Q: The target is a DUF6894 family protein from Ancylobacter, possibly just one domain of it, and the binder is a nanobody.

Target sequence: MPIYSFKWSGEELPTEVDLPDEHAAWSEAVMTLGQMLRELDGSFPTEGELEMEVQSETGATVGWISVKTGKGRPPSTHQE

Starting nanobody sequence: QVQLQESGGGLVQAGGSLRLSCAASGRTSDIKVMAWFRQTPGKEREFVAAIILESGITLYADSVKGRLTISRGNAKNTVSLQMNVLKPDDTAVYYCAARLKEVKGGRHYWGQGTQVTVSS

Where do they meet?

A: The target's site combines helical residues (E28, M31, T32, Q35, M36, R38, E39, L40), strand residues (F6, W8, T15, V17, L50, M52) and loop residues (S9, E11, D41). Numbering runs sequentially along each chain, without an antibody scheme. All structures and binding effects here are computed, not measured.

Q: Every mutation is in the nanobody and is judged against the template, the best design so far. What do V33I and R99D do to the starting design?

A: They are predicted to diminish binding, and the variant has no reliable pose. In the template, V33 in CDR1 rests against target Q35 and E39, while R99 in CDR3 forms a salt bridge with E39, despite lying near the positive R38. Aspartate would turn that attraction into repulsion, a likelier cause than isoleucine's extra carbon.

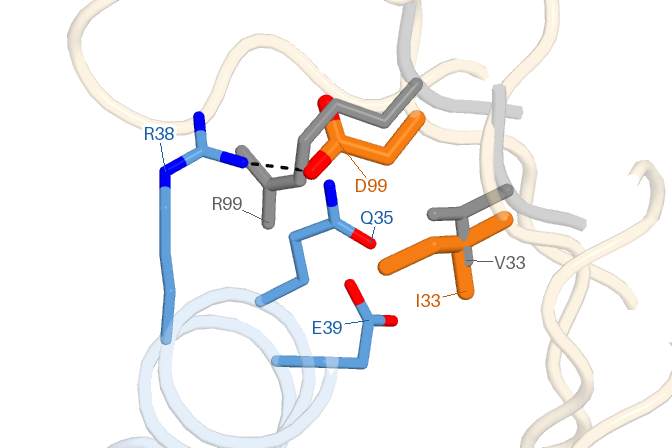
R99D and V33I are shown near target Q35, R38 and E39, with old side chains gray, new ones orange and target residues blue. Here and below, any dashes link polar atoms that lie close in one sampled model; the description keeps to bonds found in a majority of the models.

Q: What about I52N, R99S and H108Y?

A: Predicted binding is far weaker, with no dependable placement. Asparagine puts a polar group where I52 in CDR2 meets target Q35 and M36. Serine gives up the salt bridge to target E39, and tyrosine may disturb the hydrogen bond that H108 in CDR3 makes to that same glutamate.

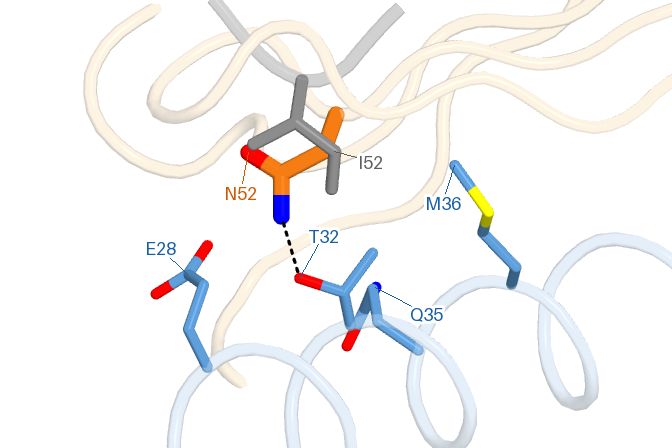
I52N is shown beside target E28, T32, Q35 and M36.

Q: And I52N with H108Y, leaving R99 alone?

A: This variant is also predicted to bind far worse. It lacks a trustworthy pose even with the arginine present, so the pair does enough harm without R99S. The cause could be poorer packing on target M36, a ring too bulky beside E39, or both.

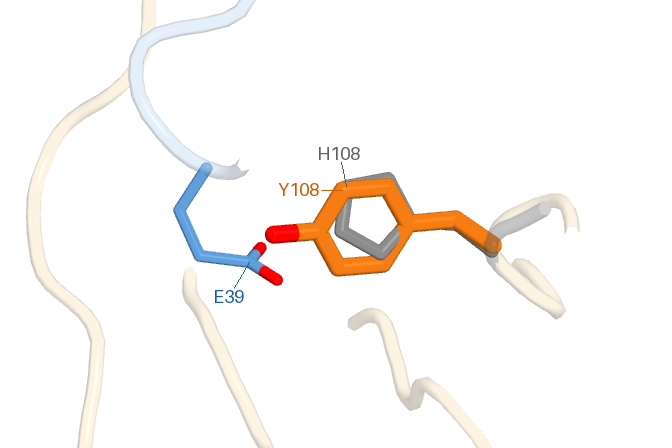
H108Y is shown near target E39, with the variant laid onto the template's pose.

Q: How do I52M, G56S and T58P fare, all in CDR2?

A: They are predicted to boost binding, and this variant becomes the template. The longer, flexible M52 keeps target Q35 and M36 and also reaches T32. S56 only grazes target T15, as glycine did. P58 retains the backbone hydrogen bond to target W8 and may stiffen the loop. Elsewhere, binder R99 now lies against target R38. No single mutation can be credited.

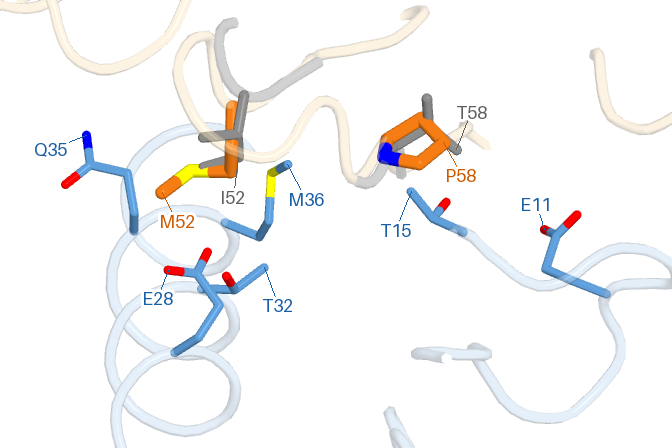
I52M and T58P are shown with target E11, T15, E28, T32, Q35 and M36.

Q: What happens with L59V, R99K and G106D?

A: Predicted affinity decreases sharply, and the pose is uncertain. L59 in CDR2 sits against target W8, M36 and L40, a hydrophobic patch that the shorter valine may not fill. Lysine keeps the charge of R99 but not its shape, and aspartate crowds a CDR3 glycine position that just brushes target R38.

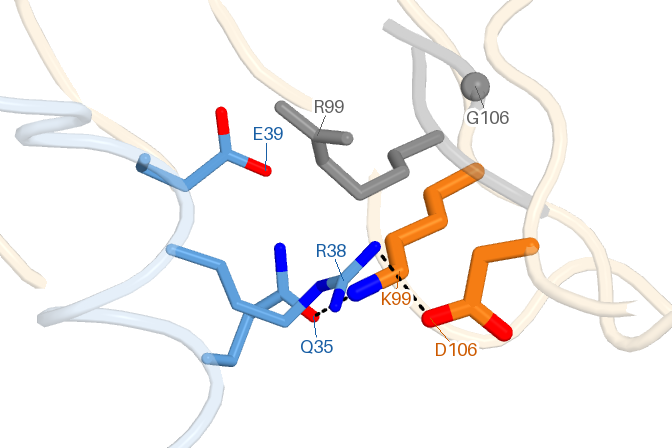
R99K and G106D are shown near target Q35, R38 and E39.

Q: What about K32Y, M52I and V103L?

A: Predicted binding is essentially unchanged, so the template stays. In CDR1, Y32 leans on target Q35, where lysine only skimmed M31 and Q35. I52 holds Q35 and M36 but gives up T32. In CDR3, L103 makes no lasting contact, whereas valine grazed target R38. Small gains and losses may cancel.

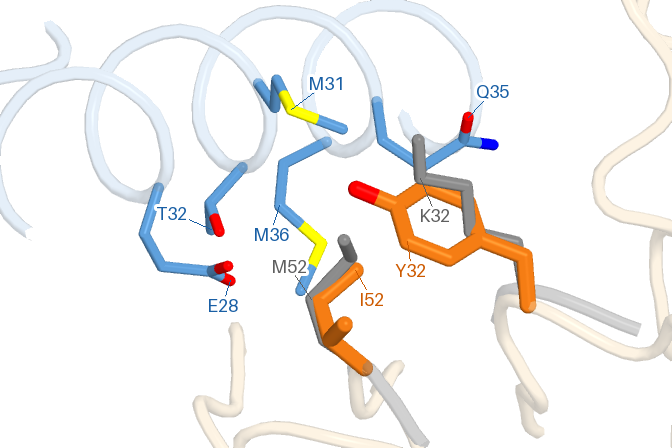
M52I and K32Y are shown with target E28, M31, T32, Q35 and M36.

Q: And V33D, R99G and R107Y?

A: The calculation strongly disfavors them and finds no convincing pose. Aspartate at 33 would put a negative charge against target E39 just as glycine at 99 removes a positive partner. R107 in CDR3 has no steady target contact, so its part is unclear.

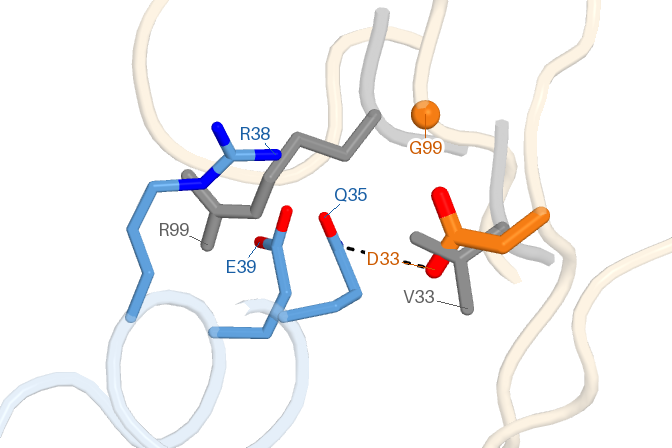
R99G and V33D are shown near target Q35, R38 and E39.

Q: How about V33E, I57T and R99L?

A: These are predicted to diminish binding greatly, leaving the placement unresolved. Again an acid approaches target E39 while the salt bridge from 99 is removed. I57 in CDR2 nestles among target F6, T15, V17, E28 and T32, and the smaller, more polar threonine probably fills that space poorly.

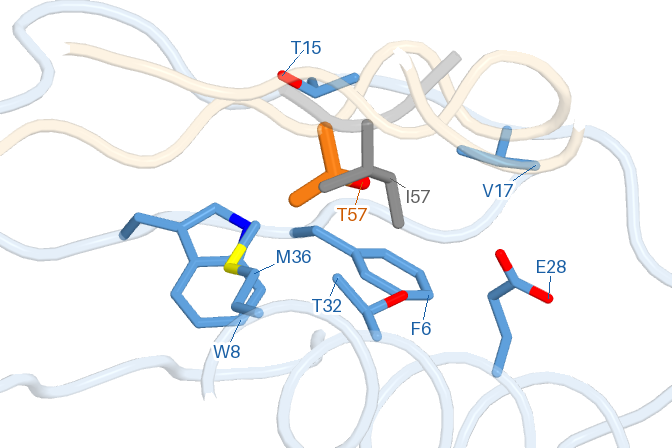
I57T is shown among target F6, W8, T15, V17, E28, T32 and M36.

Q: What do I51V, S55N and P58N do?

A: The variant is predicted to bind much worse and has no settled pose. In the template's CDR2, S55 touches target V17 and hydrogen bonds to E28, an arrangement that asparagine may be too long to keep. Replacing P58 could loosen the backbone that bonds to target W8. I51 has only marginal contact with target M36.

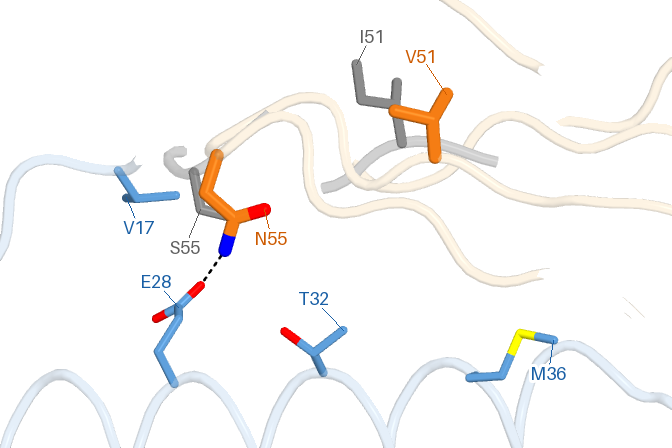
S55N and I51V are shown with target V17, E28, T32 and M36.

Q: And I57L, P58L and R99Y?

A: Predicted binding is much weaker, without a credible pose. Leucine is as hydrophobic as I57 but branches differently, which may matter against target F6 and V17. However, the variant also loses the proline near target W8 and the charge facing E39.

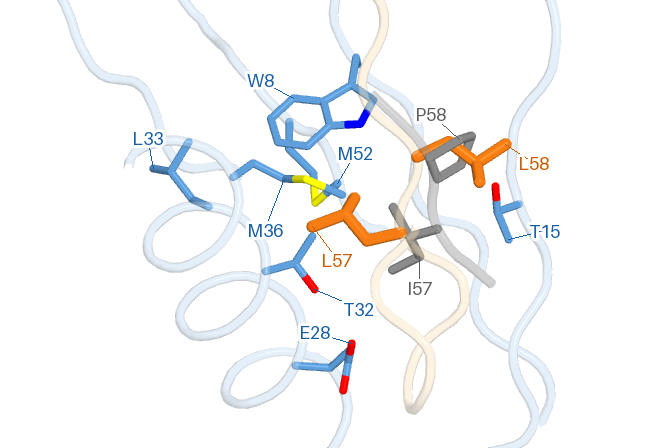
I57L and P58L are shown near target W8, T15, E28, T32 and M36, with the variant laid onto the template's pose.

Q: What about I57P with R99K?

A: Predicted affinity decreases steeply, and no pose stands out. Proline would shrink the side chain facing target F6 and V17 and constrain the backbone next to binder P58. Keeping a positive charge near target E39 does not save the variant, though lysine's own effect is unknown.

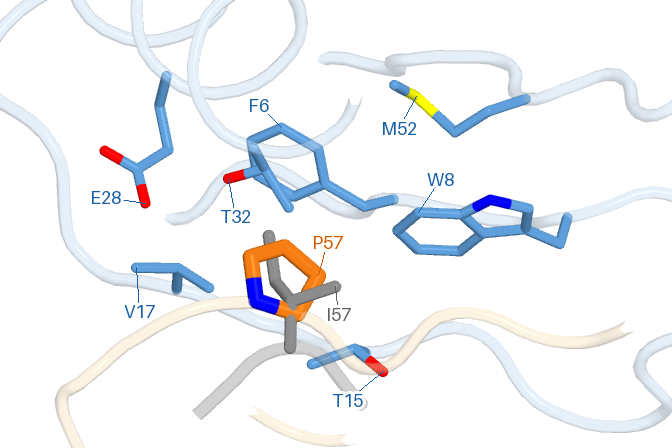
I57P is shown among target F6, W8, T15, V17, E28, T32 and M52.

Q: How does M52I fare alongside R107Y?

A: The pair is heavily disfavored by the calculation, with no secure placement. Binder M52 touches target T32, Q35 and M36, but isoleucine was tolerated there alongside K32Y and V103L. That casts suspicion on R107Y or the combination. Since R107 has no stable target contact, the contacts do not explain this result.

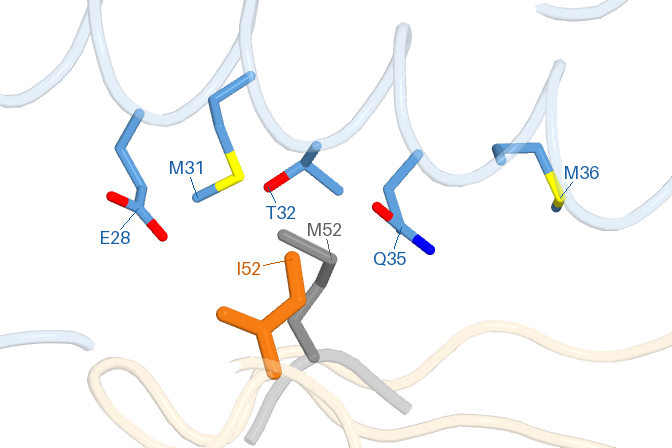
M52I is shown beside target E28, M31, T32, Q35 and M36.

Q: And S55F with I57H?

A: They are predicted to diminish binding severely, and the pose is unreliable. Phenylalanine cannot make serine's hydrogen bond to target E28, and histidine brings a polar ring against F6 and V17. Together, the rings may overcrowd this part of the site.

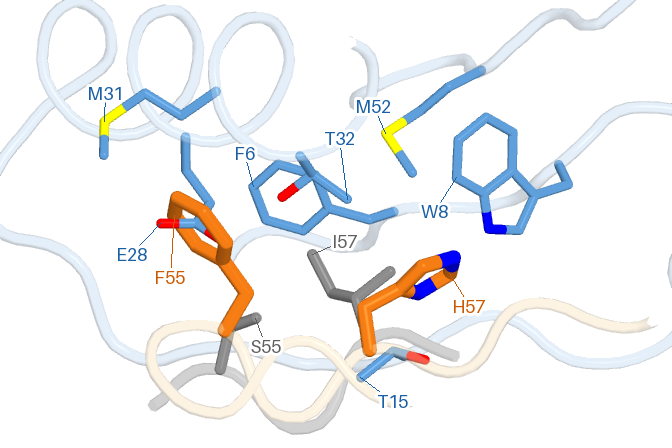
I57H and S55F are shown near target F6, W8, T15, E28 and T32, with the variant laid onto the template's pose.

Q: What do L59F and H108K do?

A: Predicted affinity increases, and both mutations carry into a new template. F59 keeps target W8, M36 and L40 and extends to L50, suggesting room for a larger hydrophobic group. Where H108 touched and hydrogen bonded to target E39, K108 forms salt bridges with E39 and D41. Binder K32 also settles against target Q35, while binder A50 loses E39. Either mutation could drive the gain.

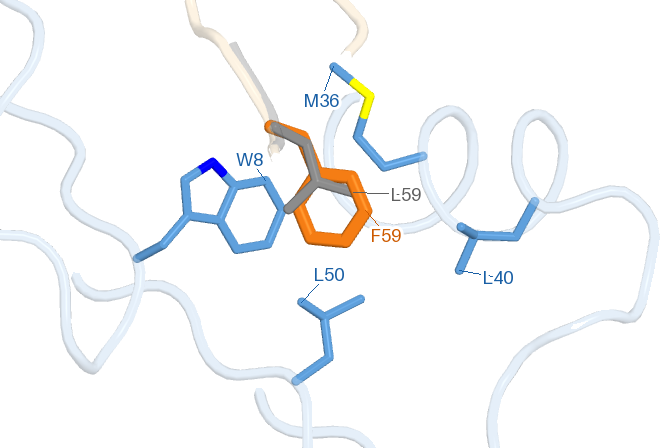
L59F is shown with target W8, M36, L40 and L50.

Q: What about F59I and R99W?

A: This variant is predicted to bind far worse, with no clear pose. R99 now pairs with both target E39 and D41, which the bulky, neutral tryptophan cannot do. Isoleucine may also fit the patch around target W8 and L40 less well than phenylalanine.

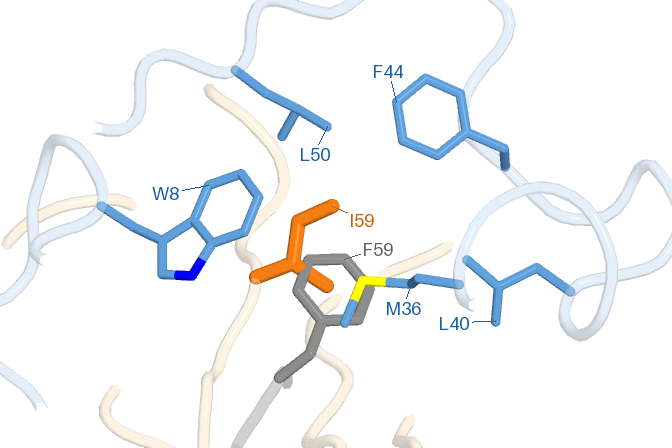
F59I is shown with target W8, M36, L40, F44 and L50.

Q: And A50P, S55R and F59L?

A: The calculation disfavors them by a wide margin and cannot place the binder confidently. Proline may distort the strand where A50 in CDR2 meets target M36. Arginine could pair with target E28 in principle, but may not fit serine's space. Leucine at 59 served in earlier templates, so it is the least likely cause.

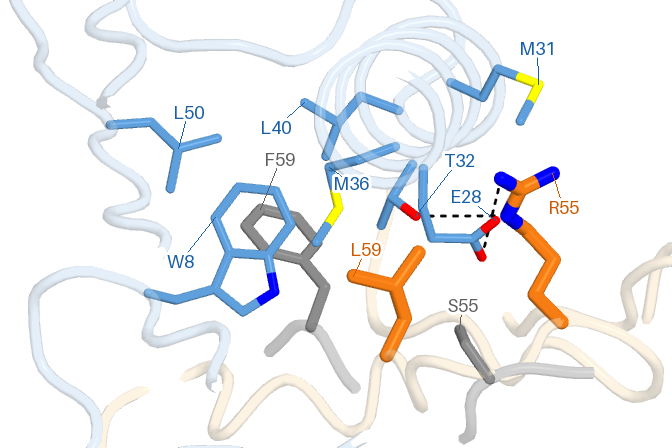
F59L and S55R are shown with target W8, E28, M31, T32, M36, L40 and L50.

Q: How about S55A, I57F and R99Y?

A: Predicted binding is far weaker, and the pose is in doubt. Alanine lacks the hydroxyl that bonds to target E28, phenylalanine may be too large beside F6 and T32, and tyrosine forfeits the salt bridges to E39 and D41.

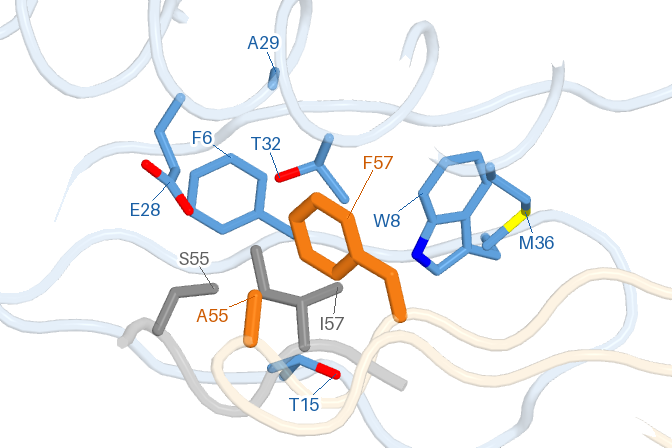
I57F and S55A are shown among target F6, W8, T15, E28, A29, T32 and M36.

Q: What happens with A50V, G106E and K108N?

A: Predicted affinity decreases greatly, with no firm placement. Asparagine removes the charge that K108 offers target E39 and D41. Glutamate at 106 might attract target R38, but it also brings negative charge toward those acids. Valine may crowd target M36, where alanine fits.

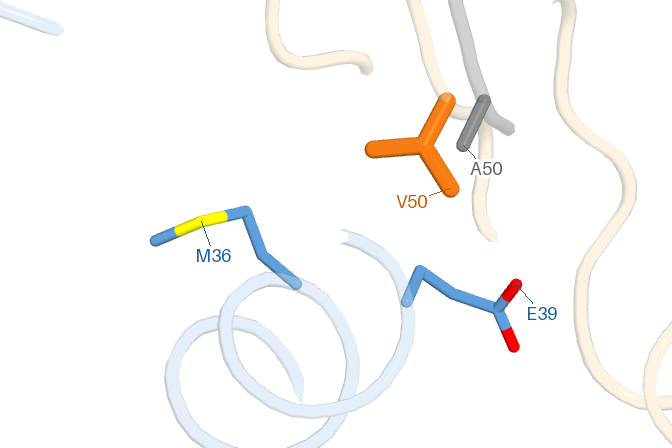
A50V is shown beside target M36 and E39.

Q: And V33I with F59L?

A: Predicted binding stays about the same, and the template is kept. I33 retains target Q35 and E39 and adds M36, while L59 keeps W8, M36 and L50 but loses L40. Binder I57 gains target W8, and binder M52 loses target M36. This tolerance hints that R99D caused the earlier loss alongside V33I, and that phenylalanine at 59 is not essential.

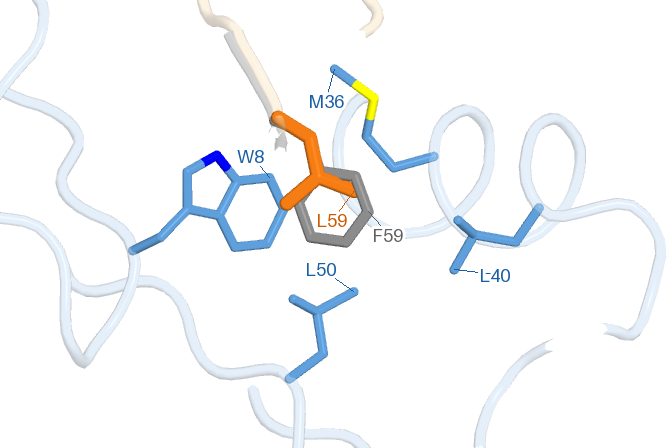
F59L is shown with target W8, M36, L40 and L50.

Q: Which design is best overall?

A: It is the one carrying I52M, G56S, T58P, L59F and H108K. It is predicted to bind far better than the start, with a confidently modelled interface.

Final nanobody sequence: QVQLQESGGGLVQAGGSLRLSCAASGRTSDIKVMAWFRQTPGKEREFVAAIMLESSIPFYADSVKGRLTISRGNAKNTVSLQMNVLKPDDTAVYYCAARLKEVKGGRKYWGQGTQVTVSS

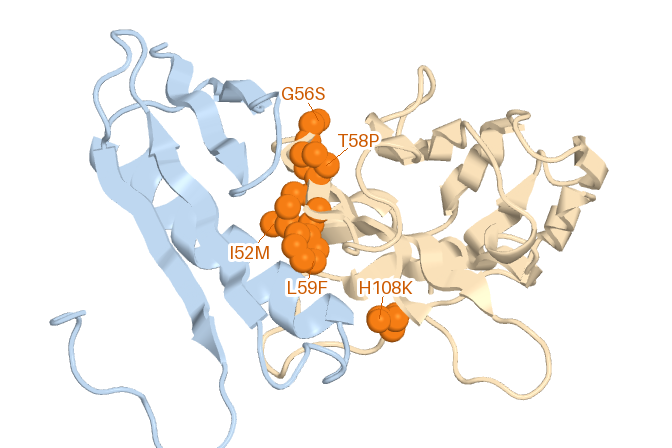
The whole final complex is shown with the target pale blue, the binder pale orange and the side chains that differ from the start as orange spheres.

Q: What does this target want from a binder?

A: The predictions favor hydrophobic packing from CDR2 together with positive charge from CDR3. On the binder, that means isoleucine at 57 against target F6 and V17, phenylalanine or leucine at 59 against W8 and M36, and methionine or isoleucine at 52 along the helix. Valine or isoleucine suits 33, and framework F47 covers target E39 and L40. The favored design keeps a small A50, S55 bonded to target E28, and backbone hydrogen bonds from P58 to target W8 and from G105 to target R38. Its R99 and K108 both pair with target E39 and D41.

The predictions argue against acids at 33, 99 or 106, bulkier residues at 50 or 55, and replacing I57 or R99, even with similar side chains. Those mutations always came with others, so these cautions are inferences from a pattern.